# Side-Chain Recognition at the Surface of an E. coli Sensor Kinase

The surface covered by the binder was a patchwork of loops, strands and helices, with charged side chains set among nonpolar ones. It belonged to the Escherichia coli hybrid sensory histidine kinase that forms a two-component system with EvgA, and the sequence used may represent just one domain. The binder was a helical miniprotein of 92 residues.

Target sequence: MKFLPYIFLLCCGLWSTISFADGDYIEYRGISSNNRVTLDPLRLSNKELRWLASKKNLVIAVHKSQTATLLHTDSQQRIRGINADYLNLLKRALNIKLTLREYADHQKAMDALEDGEVDIVLSHLVASPPLNDDIAATNPLIITFPALVTTLHDSMRPLTSSKPVNIARVANYPPDEVIHQSFPKATIISFTNLYQALASVSAGQNDYFIGSNIITSSMISRYFTHSLNVVKYYNSPRQYNFLLTRKDSIVLNEVLNRFVDALTMKFAMKYHKIGLIQETWPF

Starting binder: SDEEKFEFIFEMLKELLKKLKKAKSKRELQEIFIDMYIAINILKRIAKRGGIVPDEEVKELMKELKEVLEEAGEAGSPEYKERIKAVIKELR

Predicted complex (target, then binder):
Amino acid sequence: MKFLPYIFLLCCGLWSTISFADGDYIEYRGISSNNRVTLDPLRLSNKELRWLASKKNLVIAVHKSQTATLLHTDSQQRIRGINADYLNLLKRALNIKLTLREYADHQKAMDALEDGEVDIVLSHLVASPPLNDDIAATNPLIITFPALVTTLHDSMRPLTSSKPVNIARVANYPPDEVIHQSFPKATIISFTNLYQALASVSAGQNDYFIGSNIITSSMISRYFTHSLNVVKYYNSPRQYNFLLTRKDSIVLNEVLNRFVDALTMKFAMKYHKIGLIQETWPF
Amino acid sequence: SDEEKFEFIFEMLKELLKKLKKAKSKRELQEIFIDMYIAINILKRIAKRGGIVPDEEVKELMKELKEVLEEAGEAGSPEYKERIKAVIKELR
């Protein structure tokens, strides 16, 4: 009997003295996006509309990306990049406030999701959706595949598999085997920085760059418009990012998939009708 | 229109089945299964929203998809089996 009061006081005392540092995450001020893409109105059900009205705010976890083109901060602590453009579309399509939190890594963002601290995790680029009974994934927000890049003047030359070439990539994407299927004699130079990898080709230090189509095209259009060109796309290996929710967030997952489906249909039907890109489905 | 969107995704599923029959590499198969999962989920959501009742052509395609996927799943690795199970579940 005497142990229970003593143990209770100890536990209360320990709890009151535990102080965790603030800053398990950084909260952004908002989204900076000049993208004016519009979606047809989402035809949300009355249940979905009432749920959004009662929710008022969605908390989205992101984590530091090794690829700043997808997500980075500007001088006003707003997020920018391809993912920011899609999040801005989400904000407008749902007419809801988004609170954006950056976590140190993917696992910390997932811990926050599981603990109920955030509603959504925006994943980094991965090879496949998670197979987890407690987590729901939307259909992919973004689907990427490798693009082969060289200088503008070399872009007119046919590709040859018989000559040794130097090929730049970022980290280990795509893997060696994919590169060697097209270039059996390639020397592969891995970079940690996309700009430096592309600059090495522009300066003639490497013959080609290979990497994510969307990220590479964005970087070329921004910094290398006069020197680099995409000369080939590969259909594989693909990478995806997803909006991740708790499995029991049924209405939220339905609403997010409506948004993602609208994006998928808009781009897939547009490119199919004008015949520009056939191998980028389900784009 | 919902009918137009449904037809578009249905035709894409037919093309995915053709790709599945030609696919040889583990990576290519896994990506086709992911594409099928994506397409089937969109198709189901469009049909529900638009009140679209599958006709006989749609039912026949779904049956053929299920049969091909079950055969592939029996021959595949454990990872492929889990992906195929997810696709088959969505056919219901």

All structures and binding outcomes described here were computational predictions, and none was measured in an experiment.

At the start, the binder's first helix lay against target M265, A268 and M269. Its second helix ran from target E177 and the S236–R238 loop, past Y240, N139 and P140, to N257, D261 and T264. Its fourth helix reached the target loop bearing S128, P129 and L131. Each design was made from, and compared with, the best sequence so far, called the parent sequence.

## 1. I38L and I42Y

In the binder's second helix, I38 packed against target N139 and P140 and made a backbone hydrogen bond to N139, while I42 rested on target T264. The design carrying I38L and I42Y scored below the parent sequence and was dropped.

L38 preserved the isoleucine's contacts. Y42 hydrogen-bonded to T264 and lay against target D261 and M265. These added contacts did not explain the decline, although a bulky ring or a differently branched leucine may have fitted less comfortably.

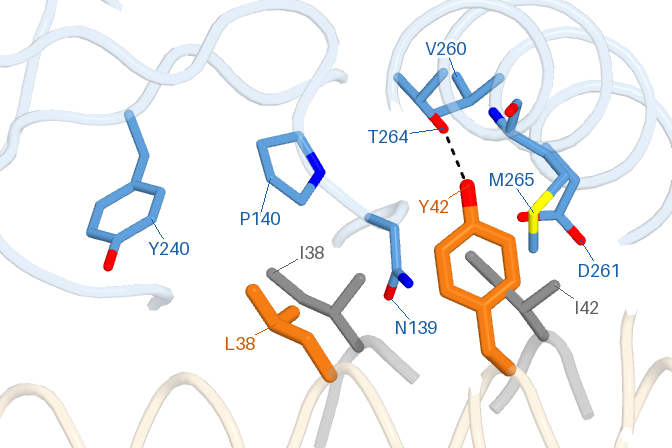
Binder substitutions I38L and I42Y near target N139, P140, D261, T264 and M265, with old side chains in gray, new ones in orange and target residues in blue. Each close-up shows one of several predicted models, with close polar atoms joined by dashes; the discussion ignores those that don't recur across predictions.

## 2. I42Y and R45N

Here I42Y, at the contact with target T264, was paired with R45N. Binder R45 had lain against target N257 and formed a salt bridge with D261. Predicted affinity was lower, and the parent sequence stayed.

The binder shifted, with Y42 again hydrogen-bonding to T264 and N45 hydrogen-bonding to D261. Trading a charge pair for a short neutral amide was a plausible cost, but the tyrosine could also have contributed.

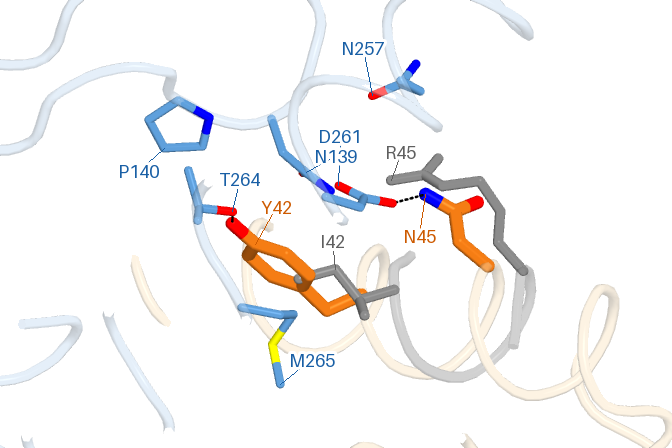
Binder I42Y and R45N beside target N139, N257, D261, T264 and M265.

## 3. E31D and I34V

Binder E31 hydrogen-bonded to target S236 and the backbone of R238, and formed a salt bridge with the R238 side chain. One turn along, I34 touched target S128 and Y240. With E31D and I34V shortening both, the design scored above the parent sequence and replaced it.

D31 kept the hydrogen bond to S236 and still packed against R238, though without the salt bridge or backbone bond. V34 retained only Y240. Smaller side chains may have let the helix settle more easily against the target, but neither substitution was tested alone.

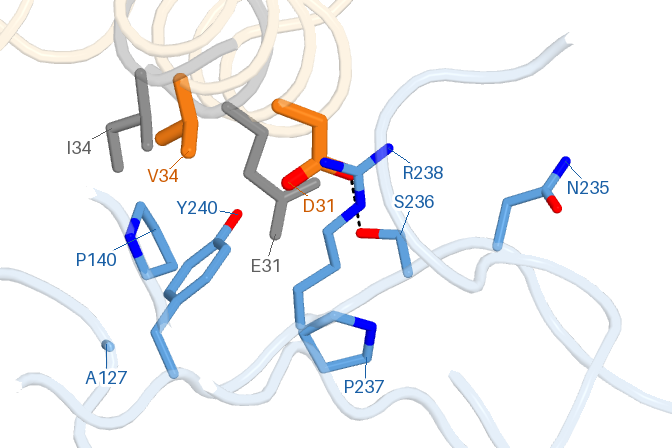
Binder E31D and I34V with target S236, P237, R238 and Y240.

## 4. R45Q

The single substitution R45Q replaced the binder arginine that touched target N257 and paired with D261. Predicted affinity was far lower, so the arginine was retained.

Q45 only grazed target D261 and M265. The binder moved, losing the distant salt bridge from its R27 to target E177 and the backbone bond from its I38 to N139. Arginine's reach and positive charge appeared to hold the whole helix in register.

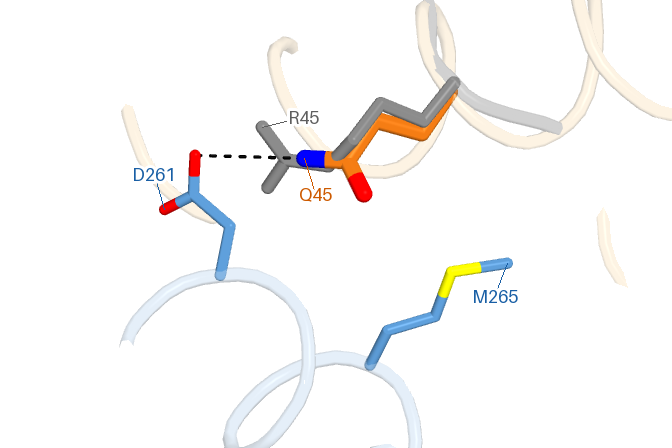
Binder R45Q near target D261 and M265, with the old binder superimposed on the new pose.

## 5. R83L

In the parent sequence, R83 of the binder's fourth helix leaned on target L131. The R83L design scored about level with it and was not adopted.

L83 packed against target P129 instead. One nonpolar contact seemed to stand in for another, suggesting that the charge at this position mattered little.

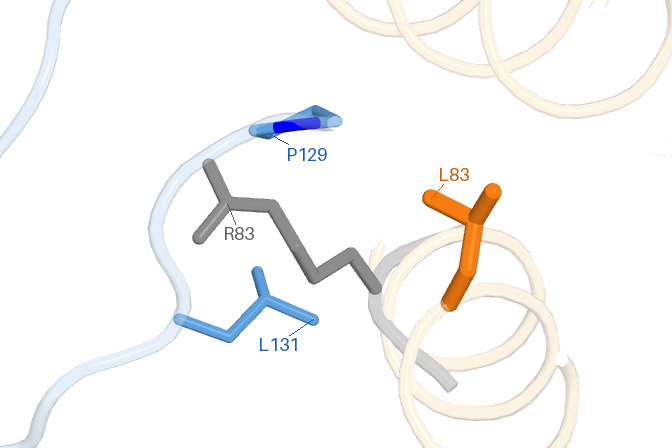
Binder R83L beside target P129 and L131, with the old binder overlaid on the new pose.

## 6. R27H and R83L

Binder R27, in the second helix, formed a salt bridge with target E177 and touched S236 and P237. R27H was combined with R83L, at the contact with target L131. Predicted affinity was essentially unchanged, and the parent sequence remained.

H27 hydrogen-bonded to E177, packed against P237 and made a backbone bond to S236, while L83 again met P129. Since R83L alone had been neutral, histidine appeared to be an adequate replacement for arginine at position 27.

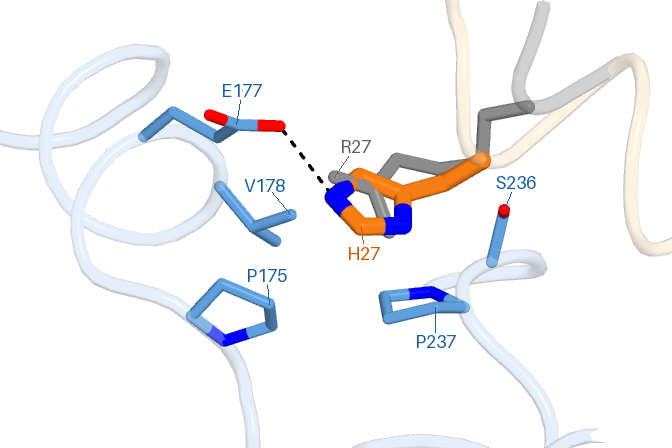
Binder R27H among target E177, V178, S236 and P237.

## 7. R27D and N41Y

R27D reversed the charge of the binder residue paired with target E177. N41Y placed an aromatic ring in the second helix, where asparagine had hydrogen-bonded to target N139. This design scored far below the parent sequence and was discarded.

No reliable binding arrangement emerged, so new contacts could not be assigned. Repulsion between D27 and E177, crowding by Y41, or both might have been responsible.

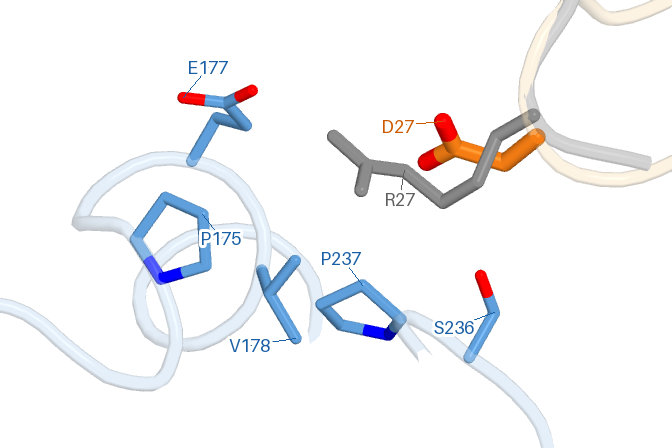
Binder R27D near target E177, S236 and P237, with the variant placed on the earlier design's pose.

## 8. F8V and D31T

F8, in the binder's first helix, covered target A268 and M269, while binder D31 hydrogen-bonded to target S236 and touched R238. Together, F8V and D31T gave a lower predicted affinity and were left behind.

V8 touched M265 and M269 but missed A268, and nearby binder M12 lost contact with target I274. T31 stayed against R238 without bonding to S236. Thinner nonpolar coverage and the loss of an acid near R238 were both possible causes.

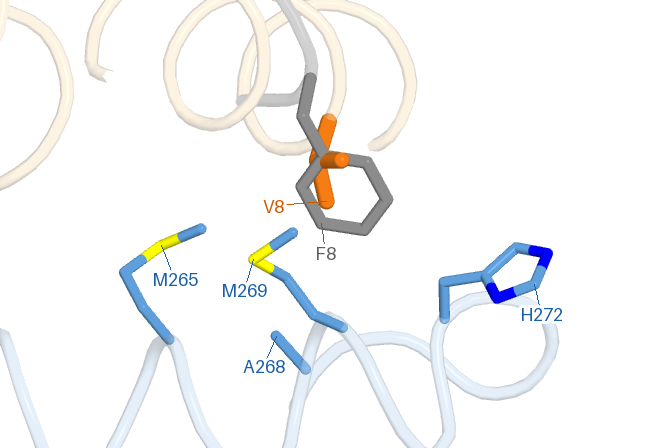
Binder F8V against target M265, A268, M269 and H272.

## 9. R45T and R49Y

R45T removed the binder's partner for target D261. One turn along, R49Y replaced an arginine that lay against target R258, a meeting of like charges. The design scored far below the parent sequence, which was kept.

Y49 packed against and hydrogen-bonded to target R43 and R258, but T45 scarcely reached D261. The bonds from binder I38 and N41 to target N139 disappeared. Given the R45Q result, losing R45 probably outweighed any relief of repulsion at position 49.

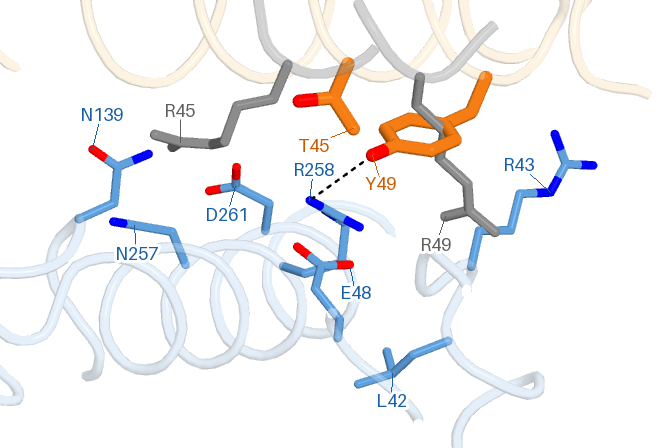
Binder R45T and R49Y with target R43, N257, R258 and D261.

## 10. Y80I

Y80, in the binder's fourth helix, only brushed target P129. With Y80I, predicted affinity was lower, and the tyrosine stayed.

I80 made no persistent contact with the target. So small a change in contacts hardly accounted for the result; the ring may also have supported the binder's own fold.

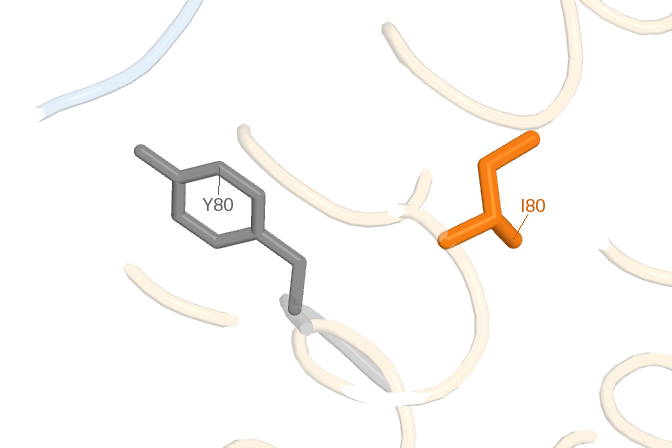
Binder Y80I, with the old binder laid over the new pose and no target residue near enough to show.

## 11. M36I

Binder M36 belonged to the second helix and had no lasting contact with the target. The M36I design scored above the parent sequence and took its place.

I36 did not engage the target either. Elsewhere, binder E79 came to rest on target L131, and binder N41 lost its hydrogen bond to N139. The benefit was presumably indirect, perhaps because the less flexible isoleucine altered packing between the binder's helices.

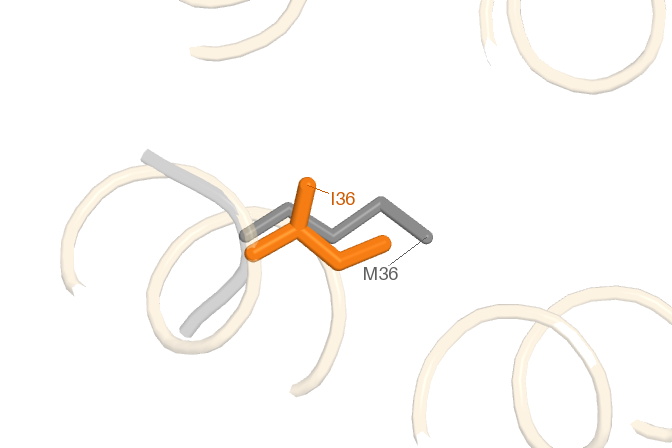
Binder M36I, with no target residue close enough to be drawn.

## 12. I9L and I38T

Binder I9 packed against target M265 from the first helix. Binder I38 now touched target N139, P140 and I274, with its backbone still bonded to N139. Combining I9L and I38T left predicted affinity much the same, and neither was carried forward.

L9 still met M265. T38 lost P140 but kept the other contacts, including the backbone bond. Threonine shares isoleucine's branching near the backbone, which may have preserved the fit, although opposing effects of the two substitutions could not be excluded.

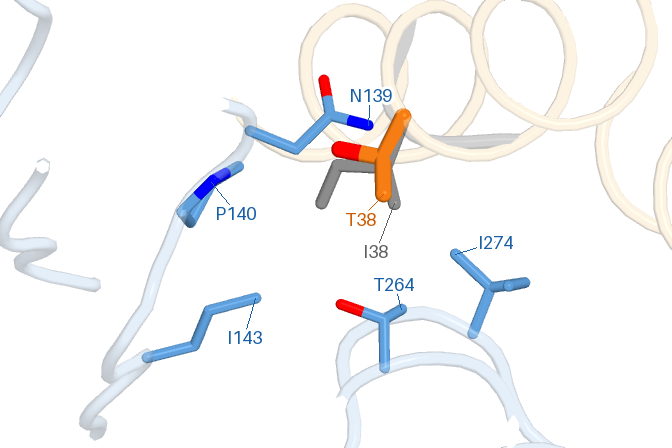
Binder I38T beside target N139, P140 and I274.

## 13. D2H and M12F

In the binder's first helix, D2 formed a salt bridge with target R43, and M12 lay against target K273 and I274. The design with D2H and M12F scored below the parent sequence and was set aside.

H2 had no steady partner, and F12 touched target W281 instead of K273 and I274. Binder I38 also lost I274. The D2 salt bridge had come and gone in earlier designs without tracking their outcomes, so disturbed packing around I274 seemed the likelier cause, though it was not isolated.

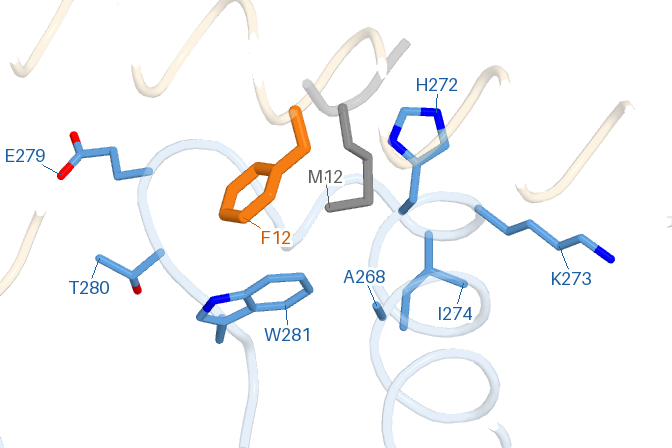
Binder M12F near target K273, I274 and W281.

## 14. I84A

I84, in the binder's fourth helix, made no sustained contact with the target. Predicted affinity was lower after I84A, so the isoleucine was kept.

A84 likewise stayed clear of the target, and the contacts offered no explanation. Removing nonpolar bulk may have loosened the binder's own packing.

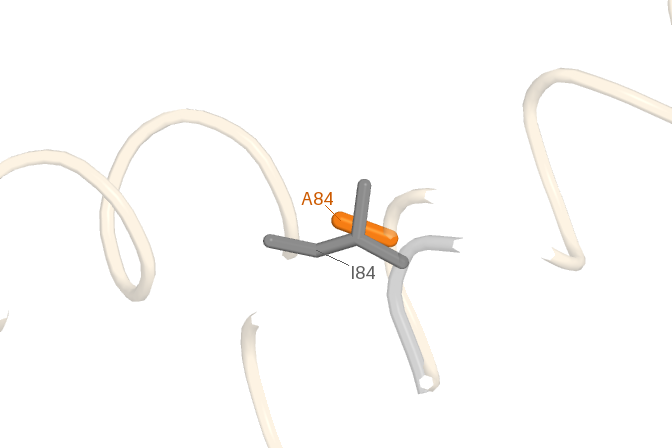
Binder I84A, with no target residue within drawing range.

## 15. R27H and Q30N

In this parent sequence, binder R27 touched target S236 and P237 without pairing with E177, and nearby binder Q30 had no regular target contact. The design with R27H and Q30N scored on a par with it and was not taken up.

H27 hydrogen-bonded to E177, packed against V178 and P237, and made a backbone bond to S236. N30 remained unengaged. As in design 6, histidine seemed to suit the site without offering an advantage.

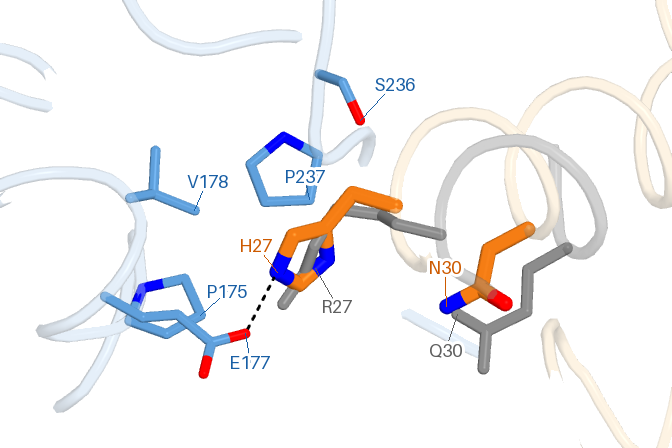
Binder R27H and Q30N with target E177, V178, S236 and P237.

## The resulting binder

The best sequence overall was design 11, which carried E31D, I34V and M36I. It scored far above the starting binder, and its interface was modelled with confidence.

Final binder: SDEEKFEFIFEMLKELLKKLKKAKSKRELQDIFVDIYIAINILKRIAKRGGIVPDEEVKELMKELKEVLEEAGEAGSPEYKERIKAVIKELR

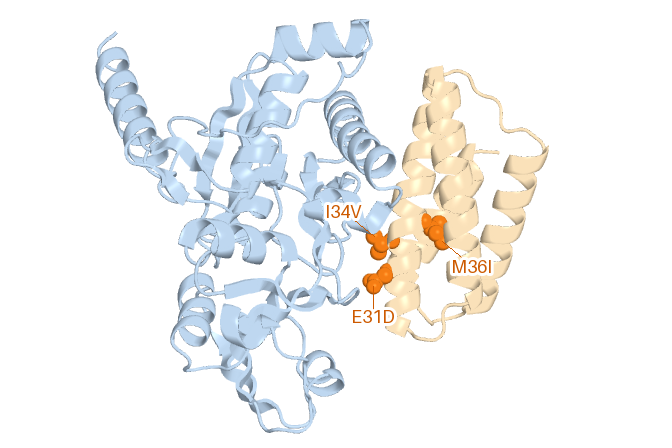
The whole final complex, with the target in pale blue, the binder in pale orange and side chains that differ from the start as orange spheres.

## What the predictions favored

The binder's second helix carried much of the interface. The clearest preference was for the long, positive R45 opposite target D261, since every design replacing it scored lower. At the target's S236–R238 loop and Y240, the predictions favored the compact pair D31 and V34, with binder D35 supplying the salt bridge to R238. Binder position 27 accepted arginine or histidine near target E177. Position 38 accepted isoleucine or, alongside I9L, threonine against target N139, and the higher-scoring designs kept the aliphatic I42 over T264.

The first helix contributed nonpolar coverage, with binder F8 over target A268 and M269, I9 on M265, and M12 against K273 and I274. In the fourth helix, position 83 tolerated leucine, whereas Y80, which lay against target S128 and P129 in the final model, was preferred to isoleucine. Away from the target, isoleucine was favored at binder positions 36 and 84.

The predictions argued against shortening and neutralizing R45 or trimming I84 to alanine. Less certainly, because the substitutions came in pairs, they disfavored an acid at binder position 27, valine at 8, threonine at 31, histidine at 2, and aromatic rings at 12, 41 and 42. Extra contacts alone did not raise predicted affinity; this surface appeared to favor a secure charge pair at D261 and compact side chains on a well-packed binder.